# Antibody Fv edits against a DUF465 domain-containing protein

Target, a DUF465 domain-containing protein from Pseudomonadota: MFPEYRDLISRLKNDDPHFSRLYDKHNNLDQHIQDIEAVRATGTSLDIEKLKKEKLHLKDQIYAILKNGA

Starting Fv, numbered sequentially along each chain: VH: QVQLVQSGAEVKKPGASVKVSCKASGYTFTSYIMHWVRQAPGQGLEWVGWILPENGGAFYAQKFRGRVTMTRDTSISTAYMELSRLRSDDTAVYYCARASGGIYNYSYALAPWGRGTLVTVSS VL: QAVLTQPPSVSGAPGQRVTISCTGSSSFNLDGKFVHWYQQLPGTAPKLLIYENDERPSGVPDRFSGSKSGTSASLAITGLQAEDEADYYCQSYDFSLREAVFGGGTQLTVL

The two are predicted to dock like this:
Amino acid sequence: MFPEYRDLISRLKNDDPHFSRLYDKHNNLDQHIQDIEAVRATGTSLDIEKLKKEKLHLKDQIYAILKNGA
Amino acid sequence: QVQLVQSGAEVKKPGASVKVSCKASGYTFTSYIMHWVRQAPGQGLEWVGWILPENGGAFYAQKFRGRVTMTRDTSISTAYMELSRLRSDDTAVYYCARASGGIYNYSYALAPWGRGTLVTVSS
Amino acid sequence: QAVLTQPPSVSGAPGQRVTISCTGSSSFNLDGKFVHWYQQLPGTAPKLLIYENDERPSGVPDRFSGSKSGTSASLAITGLQAEDEADYYCQSYDFSLREAVFGGGTQLTVL
Repeated sequence: MFPEYRDLISRLKNDDPHFSRLYDKHNNLDQHIQDIEAVRATGTSLDIEKLKKEKLHLKDQIYAILKNGA
Repeated sequence: QVQLVQSGAEVKKPGASVKVSCKASGYTFTSYIMHWVRQAPGQGLEWVGWILPENGGAFYAQKFRGRVTMTRDTSISTAYMELSRLRSDDTAVYYCARASGGIYNYSYALAPWGRGTLVTVSS
Repeated sequence: QAVLTQPPSVSGAPGQRVTISCTGSSSFNLDGKFVHWYQQLPGTAPKLLIYENDERPSGVPDRFSGSKSGTSASLAITGLQAEDEADYYCQSYDFSLREAVFGGGTQLTVL
């Protein structure tokens, strides 16, 4: 995610509590989507699209912080 | 009020199997992942696996794969953990613990916990 | 076999502040991962104390707080009380193995 900001992400995920929270949420949500897809049988009531929209929203918030420099 | 009521203590010999139950109430059983965690006497917590009750899909810790099976009966809101080929070092309290939120929650925090079921394996 | 490292014990006097650390091991680090904390009173099941690094469930006093910096997490207890004497465990999730992982536990003694 955002390889051009690798060094800034490394600093902010340790030093900025707001950024760190978004970073952790995005990563854990991404993993949860993978886990549910892996265990899911046909016909589950889980709305994966809702989870994917939240993941995209977190990614946009992360980008907004990165493009403005911390 | 959310409750997890576990089956009673078991004493087993090496080589046997044990099946522990966890009856859930106070919430929609099929909407929350159920975890199993054990604690040997005087030791820390060790994760065994989790089951999605909606479809019965489960993941097991690598240490237990091949010996553990997690199932559920949605008609009585009950989860089960069966551990086979028991050894003395399987002596532990076995807890069921619910995911803290429904299947849209991605924290993987555990609340509430059952009171635990002591399984003693001795010759 | 604890995947996460915690001090085996900590102690404090009533009214004091203590902290309990939780760090990765050679096999697992906390980068990008939630950390949760559990209190286990003697003879009882664990109880969720802090989730998602720093969130407090309803009913947990605000003298319990959590923090996380990259690869290290910490539980702080201020205004220490005798009833806080318990074992404390951190927990995270190994993405590649799809396994919840726990720290080895910290025994808190209130002097």

All structures and changes in binding described here were computed, not measured.

## Contacts from target Lys13 to Val39

Between the starting reference and the mutant carrying heavy-chain Gly57Ala and light-chain Asp31Thr/Asn53His, neither was predicted to bind better. Thr31 gave up a salt bridge to target Lys13, while Ala57 and His53 added packing against target Val39 and Asp24, respectively. Gains and losses may have cancelled, and the reference stayed.

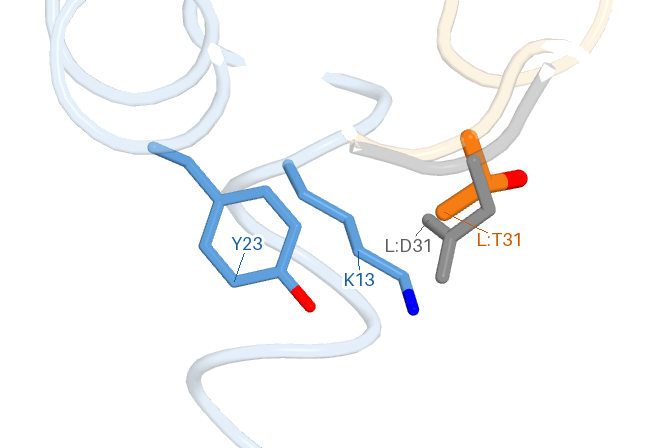
Light-chain Asp31Thr (old side chain gray, new orange) beside target Lys13 and Tyr23 (blue). Here and below, any dashes link polar atoms that lie close in one sampled model; the text follows the consensus of the predictions, so the two can differ.

Light-chain Gly32Asn: predicted binding deteriorated versus the reference. The asparagine hydrogen-bonded to target Lys13 and lay against target Tyr23 and Asn27, but light-chain Phe34 lost its backbone hydrogen bond to target Asn28. Replacing a flexible glycine may have strained the loop.

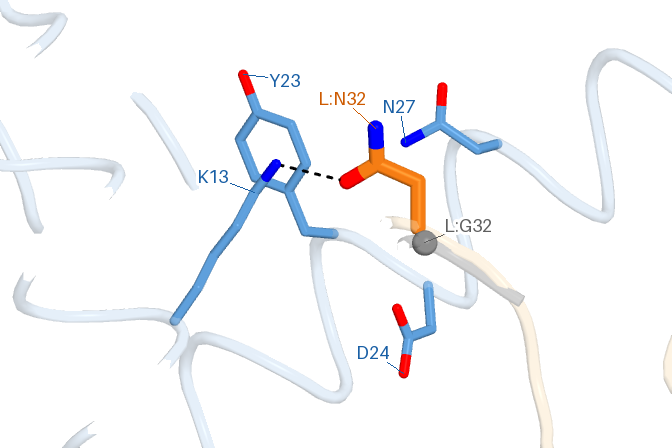
Light-chain Gly32Asn with target Lys13, Tyr23 and Asn27.

The binder was altered by heavy-chain Leu52Ile and light-chain Leu30Ile/Arg98Lys. Its modelled grip tightened, and this mutant became the reference. Lys98 kept the salt bridge to target Asp35 without arginine's packing, Ile52 still met target Val39, and residue 30 made no lasting contact. These modest changes did not clearly explain the gain.

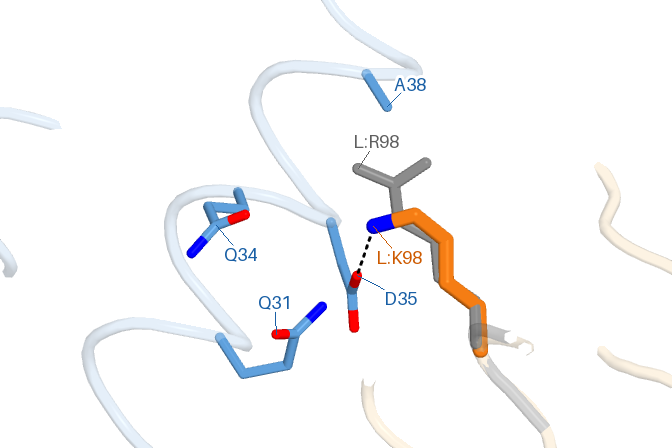
Light-chain Arg98Lys with target Gln34 and Asp35.

## The CDR3 loops and their neighbours

For the mutant with heavy-chain Tyr104His/Tyr108Trp and light-chain Glu52Ala, predicted affinity declined. His104 lost tyrosine's hydrogen bond to the target Asp47 backbone, and Trp108 lost those to target His32 and Asp35. Glu52 had only grazed the target. The missing bonds may have mattered, but no edit was isolated.

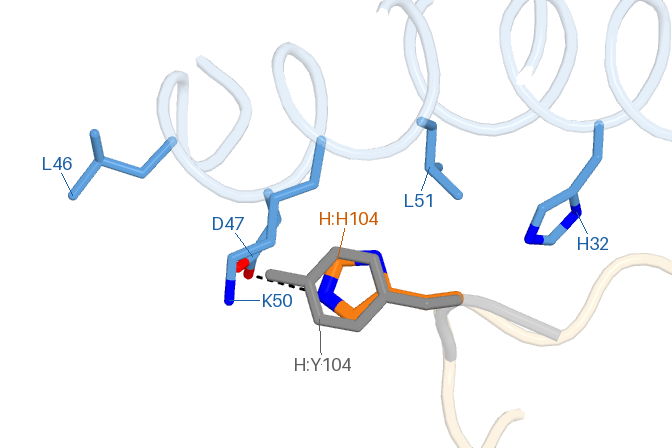
Heavy-chain Tyr104His with target Asp47, Lys50 and Leu51.

Of the reference and the heavy-chain Ile103Tyr mutant, neither emerged as the better predicted binder, so the edit was dropped. Both residues rested on target Leu46 and hydrogen-bonded to target His32 through the backbone, which probably explains the tolerance.

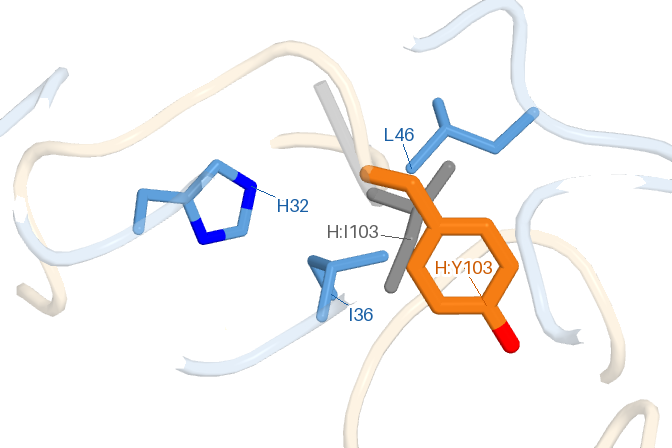
Heavy-chain Ile103Tyr with target His32, Ile36 and Leu46.

Light-chain Tyr93Lys: computed binding improved over the reference, and the edit was carried forward. A hydrogen bond to target Asp35 became a salt bridge, while packing against target Gln31 persisted. This carboxylate, already paired with light-chain Lys98, apparently favored a second positive charge over a hydroxyl.

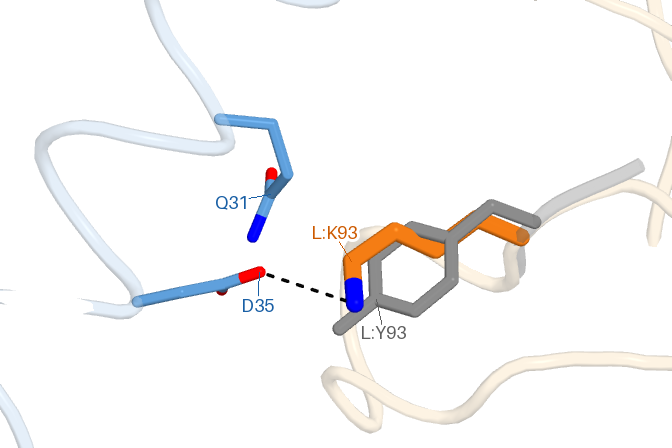
Light-chain Tyr93Lys with target Gln31 and Asp35.

## Along the target's helical face

The binder received heavy-chain Trp50Arg and light-chain Phe34Gln/Asn53Glu. Its predicted hold loosened greatly, and it could not be placed reliably on the target. In the reference, Trp50 had covered target Asp35 and Val39, Phe34 had covered target Asp24, Lys25 and Asn28, and Asn53 had hydrogen-bonded to that same Asp24. Lost aromatic packing was a plausible cause.

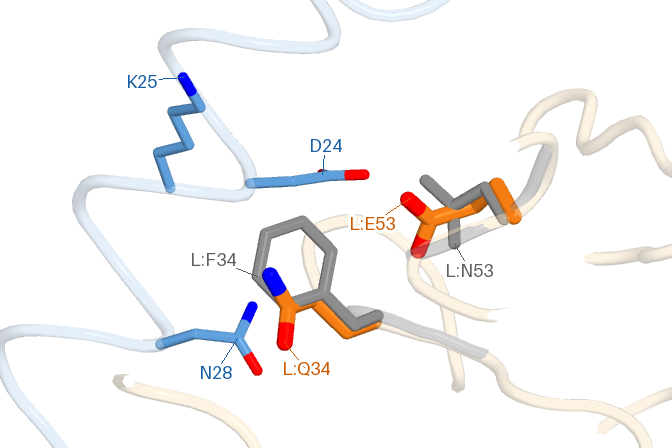
Light-chain Phe34Gln/Asn53Glu, overlaid on the reference pose, with target Asp24, Lys25 and Asn28.

For the mutant with heavy-chain Gly102Asp/Tyr108Gly and light-chain Gly32Asn, predicted affinity improved, making it the reference. Asn32 added packing against target Tyr23, Asp102 made no stable contact, and Gly108 gave up tyrosine's contacts with target His32 and Asp35. Gly32Asn alone had been unfavorable in the starting design, so context seemed to matter. CDR-H3 may have settled differently, but the contacts left the gain unexplained.

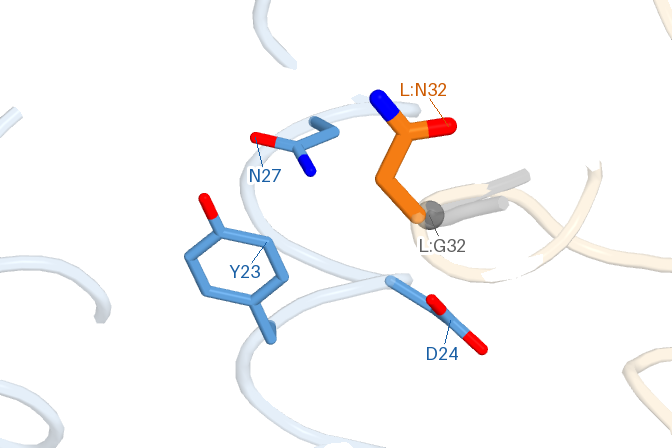
Light-chain Gly32Asn with target Tyr23, Asp24 and Asn27.

Between the reference and the mutant with heavy-chain Glu54Tyr and light-chain Phe34Arg/Lys98Tyr, the better predicted binder was the reference, by far. The mutant yielded no trustworthy complex. It lacked the glutamate that had hydrogen-bonded to target Thr44 and Ser45, the ring beside target Lys25, and a lysine paired with target Asp35. Any of these losses could have contributed.

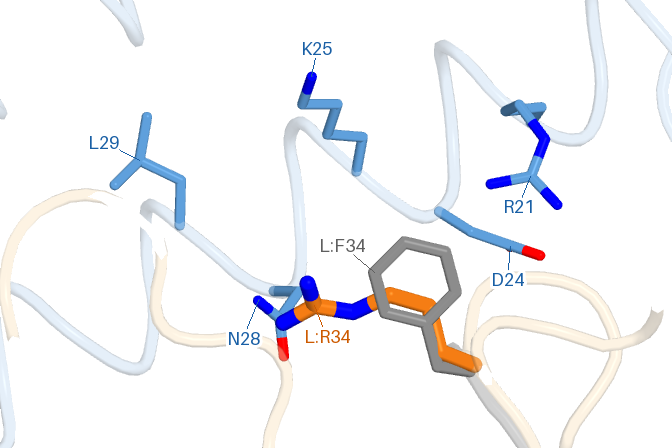
Light-chain Phe34Arg, overlaid on the reference pose, with target Asp24, Lys25 and Asn28.

## Around target Arg21 and Asp35

Light-chain Asn53Asp/Glu55Leu/Lys98Arg: predicted binding held steady, and the reference was retained. Asp53 traded a hydrogen bond for a like charge near target Asp24, and Leu55 still touched target Arg21 but formed no salt bridge. Arg98 preserved the bridge to target Asp35 and added contact with target Gln34, perhaps compensating.

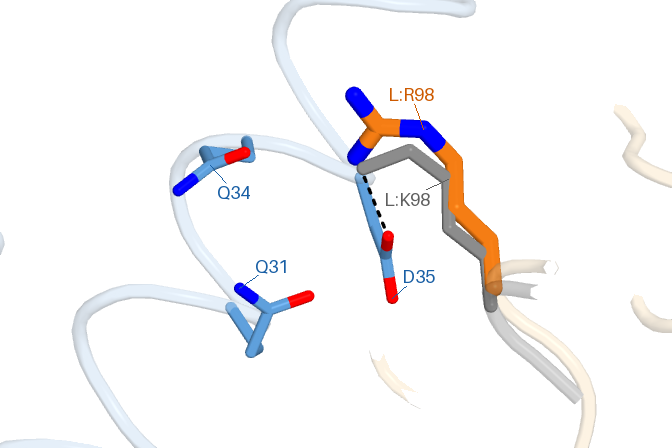
Light-chain Lys98Arg with target Gln31, Gln34 and Asp35.

The binder was altered by light-chain Glu55Gln/Phe95Ser/Lys98Leu, and its modelled grip loosened. Gln55 and Leu98 lost the salt bridges to target Arg21 and Asp35, respectively, and Ser95 lost the ring's packing against target Asn27 and Gln31. Because the preceding mutant tolerated a neutral residue 55, the other two edits were likelier causes.

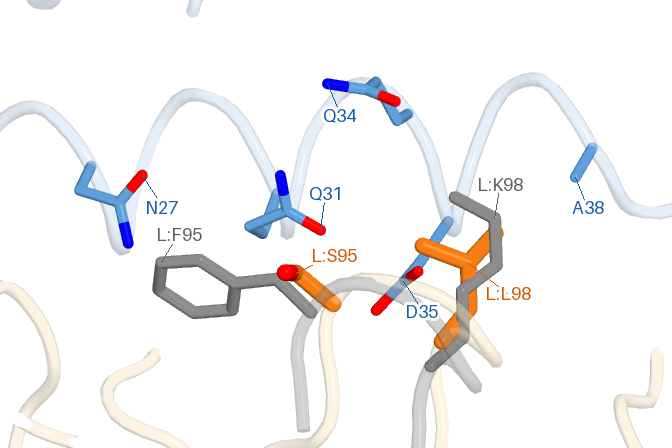
Light-chain Phe95Ser/Lys98Leu with target Asn27, Gln31 and Asp35.

## The CDR-H3 and CDR-L1 aromatics

For the heavy-chain Ile52Leu/Tyr104Arg/Tyr106Asn mutant, expected affinity declined sharply. Arg104 lost tyrosine's contacts with target Asp47, Lys50 and Leu51, and Leu52 only brushed target Ile36, although Asn106 gained a hydrogen bond to target His32. Light-chain Lys98 also lost its bridge to target Asp35. Both mutants lacking Tyr104 fared worse, suggesting that its ring and hydroxyl suited this patch.

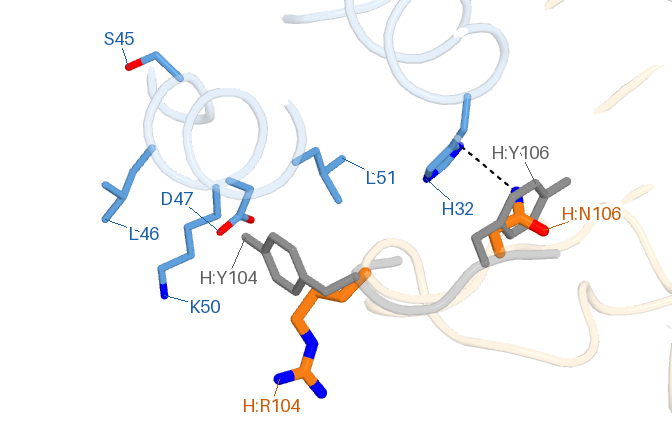
Heavy-chain Tyr104Arg/Tyr106Asn with target His32, Asp47 and Leu51.

Of the reference and the mutant with heavy-chain Tyr106Ser and light-chain Lys33Thr/Phe34Asn, the reference was predicted to bind far better. Ser106 still met target His32, but Thr33 lost a backbone hydrogen bond to target Asp24. Asn34 engaged only target Asn28, where phenylalanine had also spanned Asp24 and Lys25, and light-chain Glu52 lost its bonds to target Arg21. A small amide probably could not replace the broad ring against the helix.

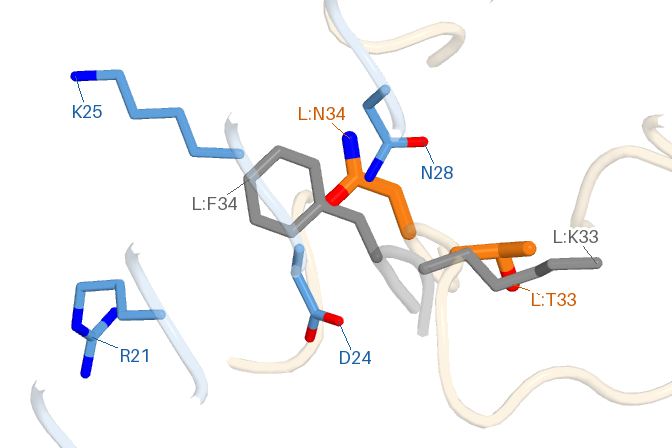
Light-chain Lys33Thr/Phe34Asn with target Asp24, Lys25 and Asn28.

## The CDR2 flanks

Light-chain Glu55Arg: computed binding stayed level with the reference, which was kept. Packing against target Arg21 survived, although like charges replaced the salt bridge. That bridge appeared dispensable, perhaps because light-chain Glu52 and Asp54 also paired with the target arginine.

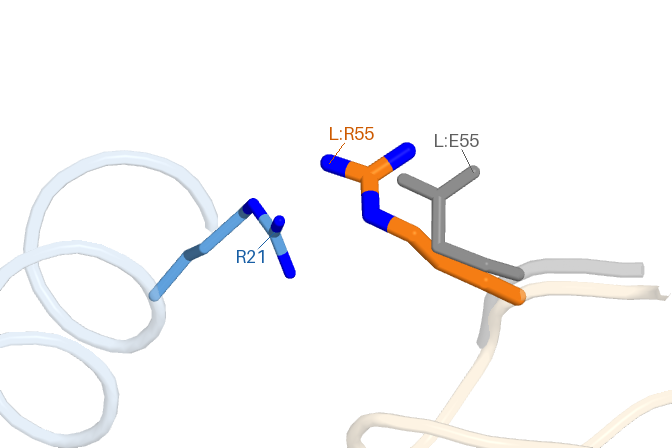
Light-chain Glu55Arg with target Arg21.

The binder received heavy-chain Glu54His/Ala58Tyr and light-chain Lys98Asn, and its predicted hold weakened. His54 bonded to the target Thr44 backbone but lost glutamate's hydrogen bonds to target Ser45. Tyr58, like alanine, hardly reached target Val39. Asn98 offered target Asp35 a hydrogen bond instead of a salt bridge, again consistent with a preference for positive charge there.

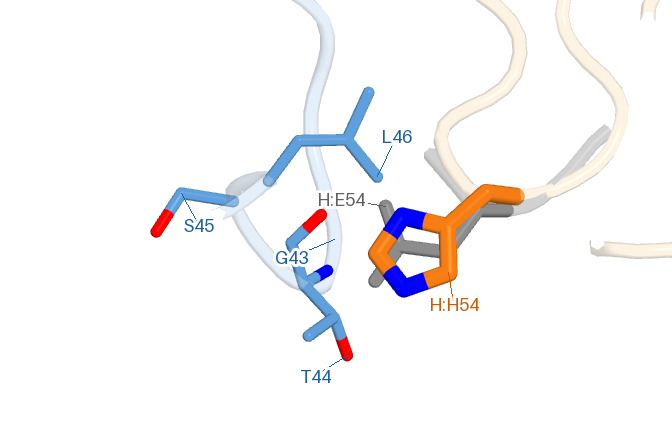
Heavy-chain Glu54His with target Thr44, Ser45 and Leu46.

## The whole interface

The best design combined heavy-chain Leu52Ile/Gly102Asp/Tyr108Gly with light-chain Leu30Ile/Gly32Asn/Tyr93Lys/Arg98Lys and was predicted to bind far better than the start.

Its sequence: VH: QVQLVQSGAEVKKPGASVKVSCKASGYTFTSYIMHWVRQAPGQGLEWVGWIIPENGGAFYAQKFRGRVTMTRDTSISTAYMELSRLRSDDTAVYYCARASGDIYNYSGALAPWGRGTLVTVSS VL: QAVLTQPPSVSGAPGQRVTISCTGSSSFNIDNKFVHWYQQLPGTAPKLLIYENDERPSGVPDRFSGSKSGTSASLAITGLQAEDEADYYCQSKDFSLKEAVFGGGTQLTVL

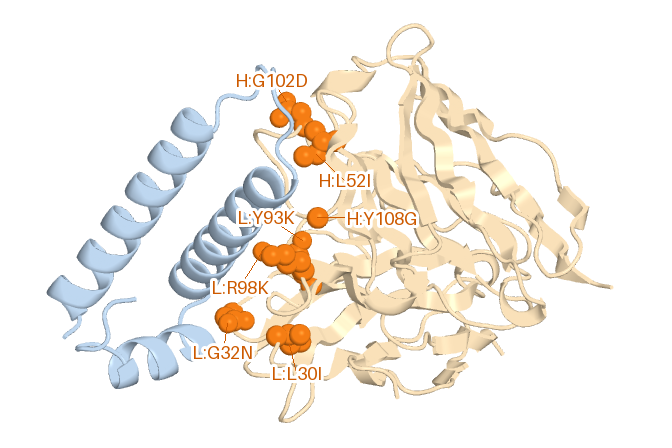
The final complex, with the target pale blue, the binder pale orange and changed side chains as orange spheres.

The predictions favored positive side chains around target Asp35: lysine at light-chain 93, the only gain traced to a single edit, and lysine or arginine at light-chain 98. Judging from combined edits, they also favored aromatic packing on the target's helices, especially by light-chain Phe34 and heavy-chain Tyr104, and possibly by light-chain Phe95 and heavy-chain Trp50. Heavy-chain Glu54 appeared well suited to accept hydrogen bonds from the target's Thr44–Ser45 loop.

Heavy-chain 103 and light-chain 55 tolerated the single edits tried. The changes to avoid, by these predictions, were neutralizing light-chain 98 and replacing those aromatics with more polar or charged residues.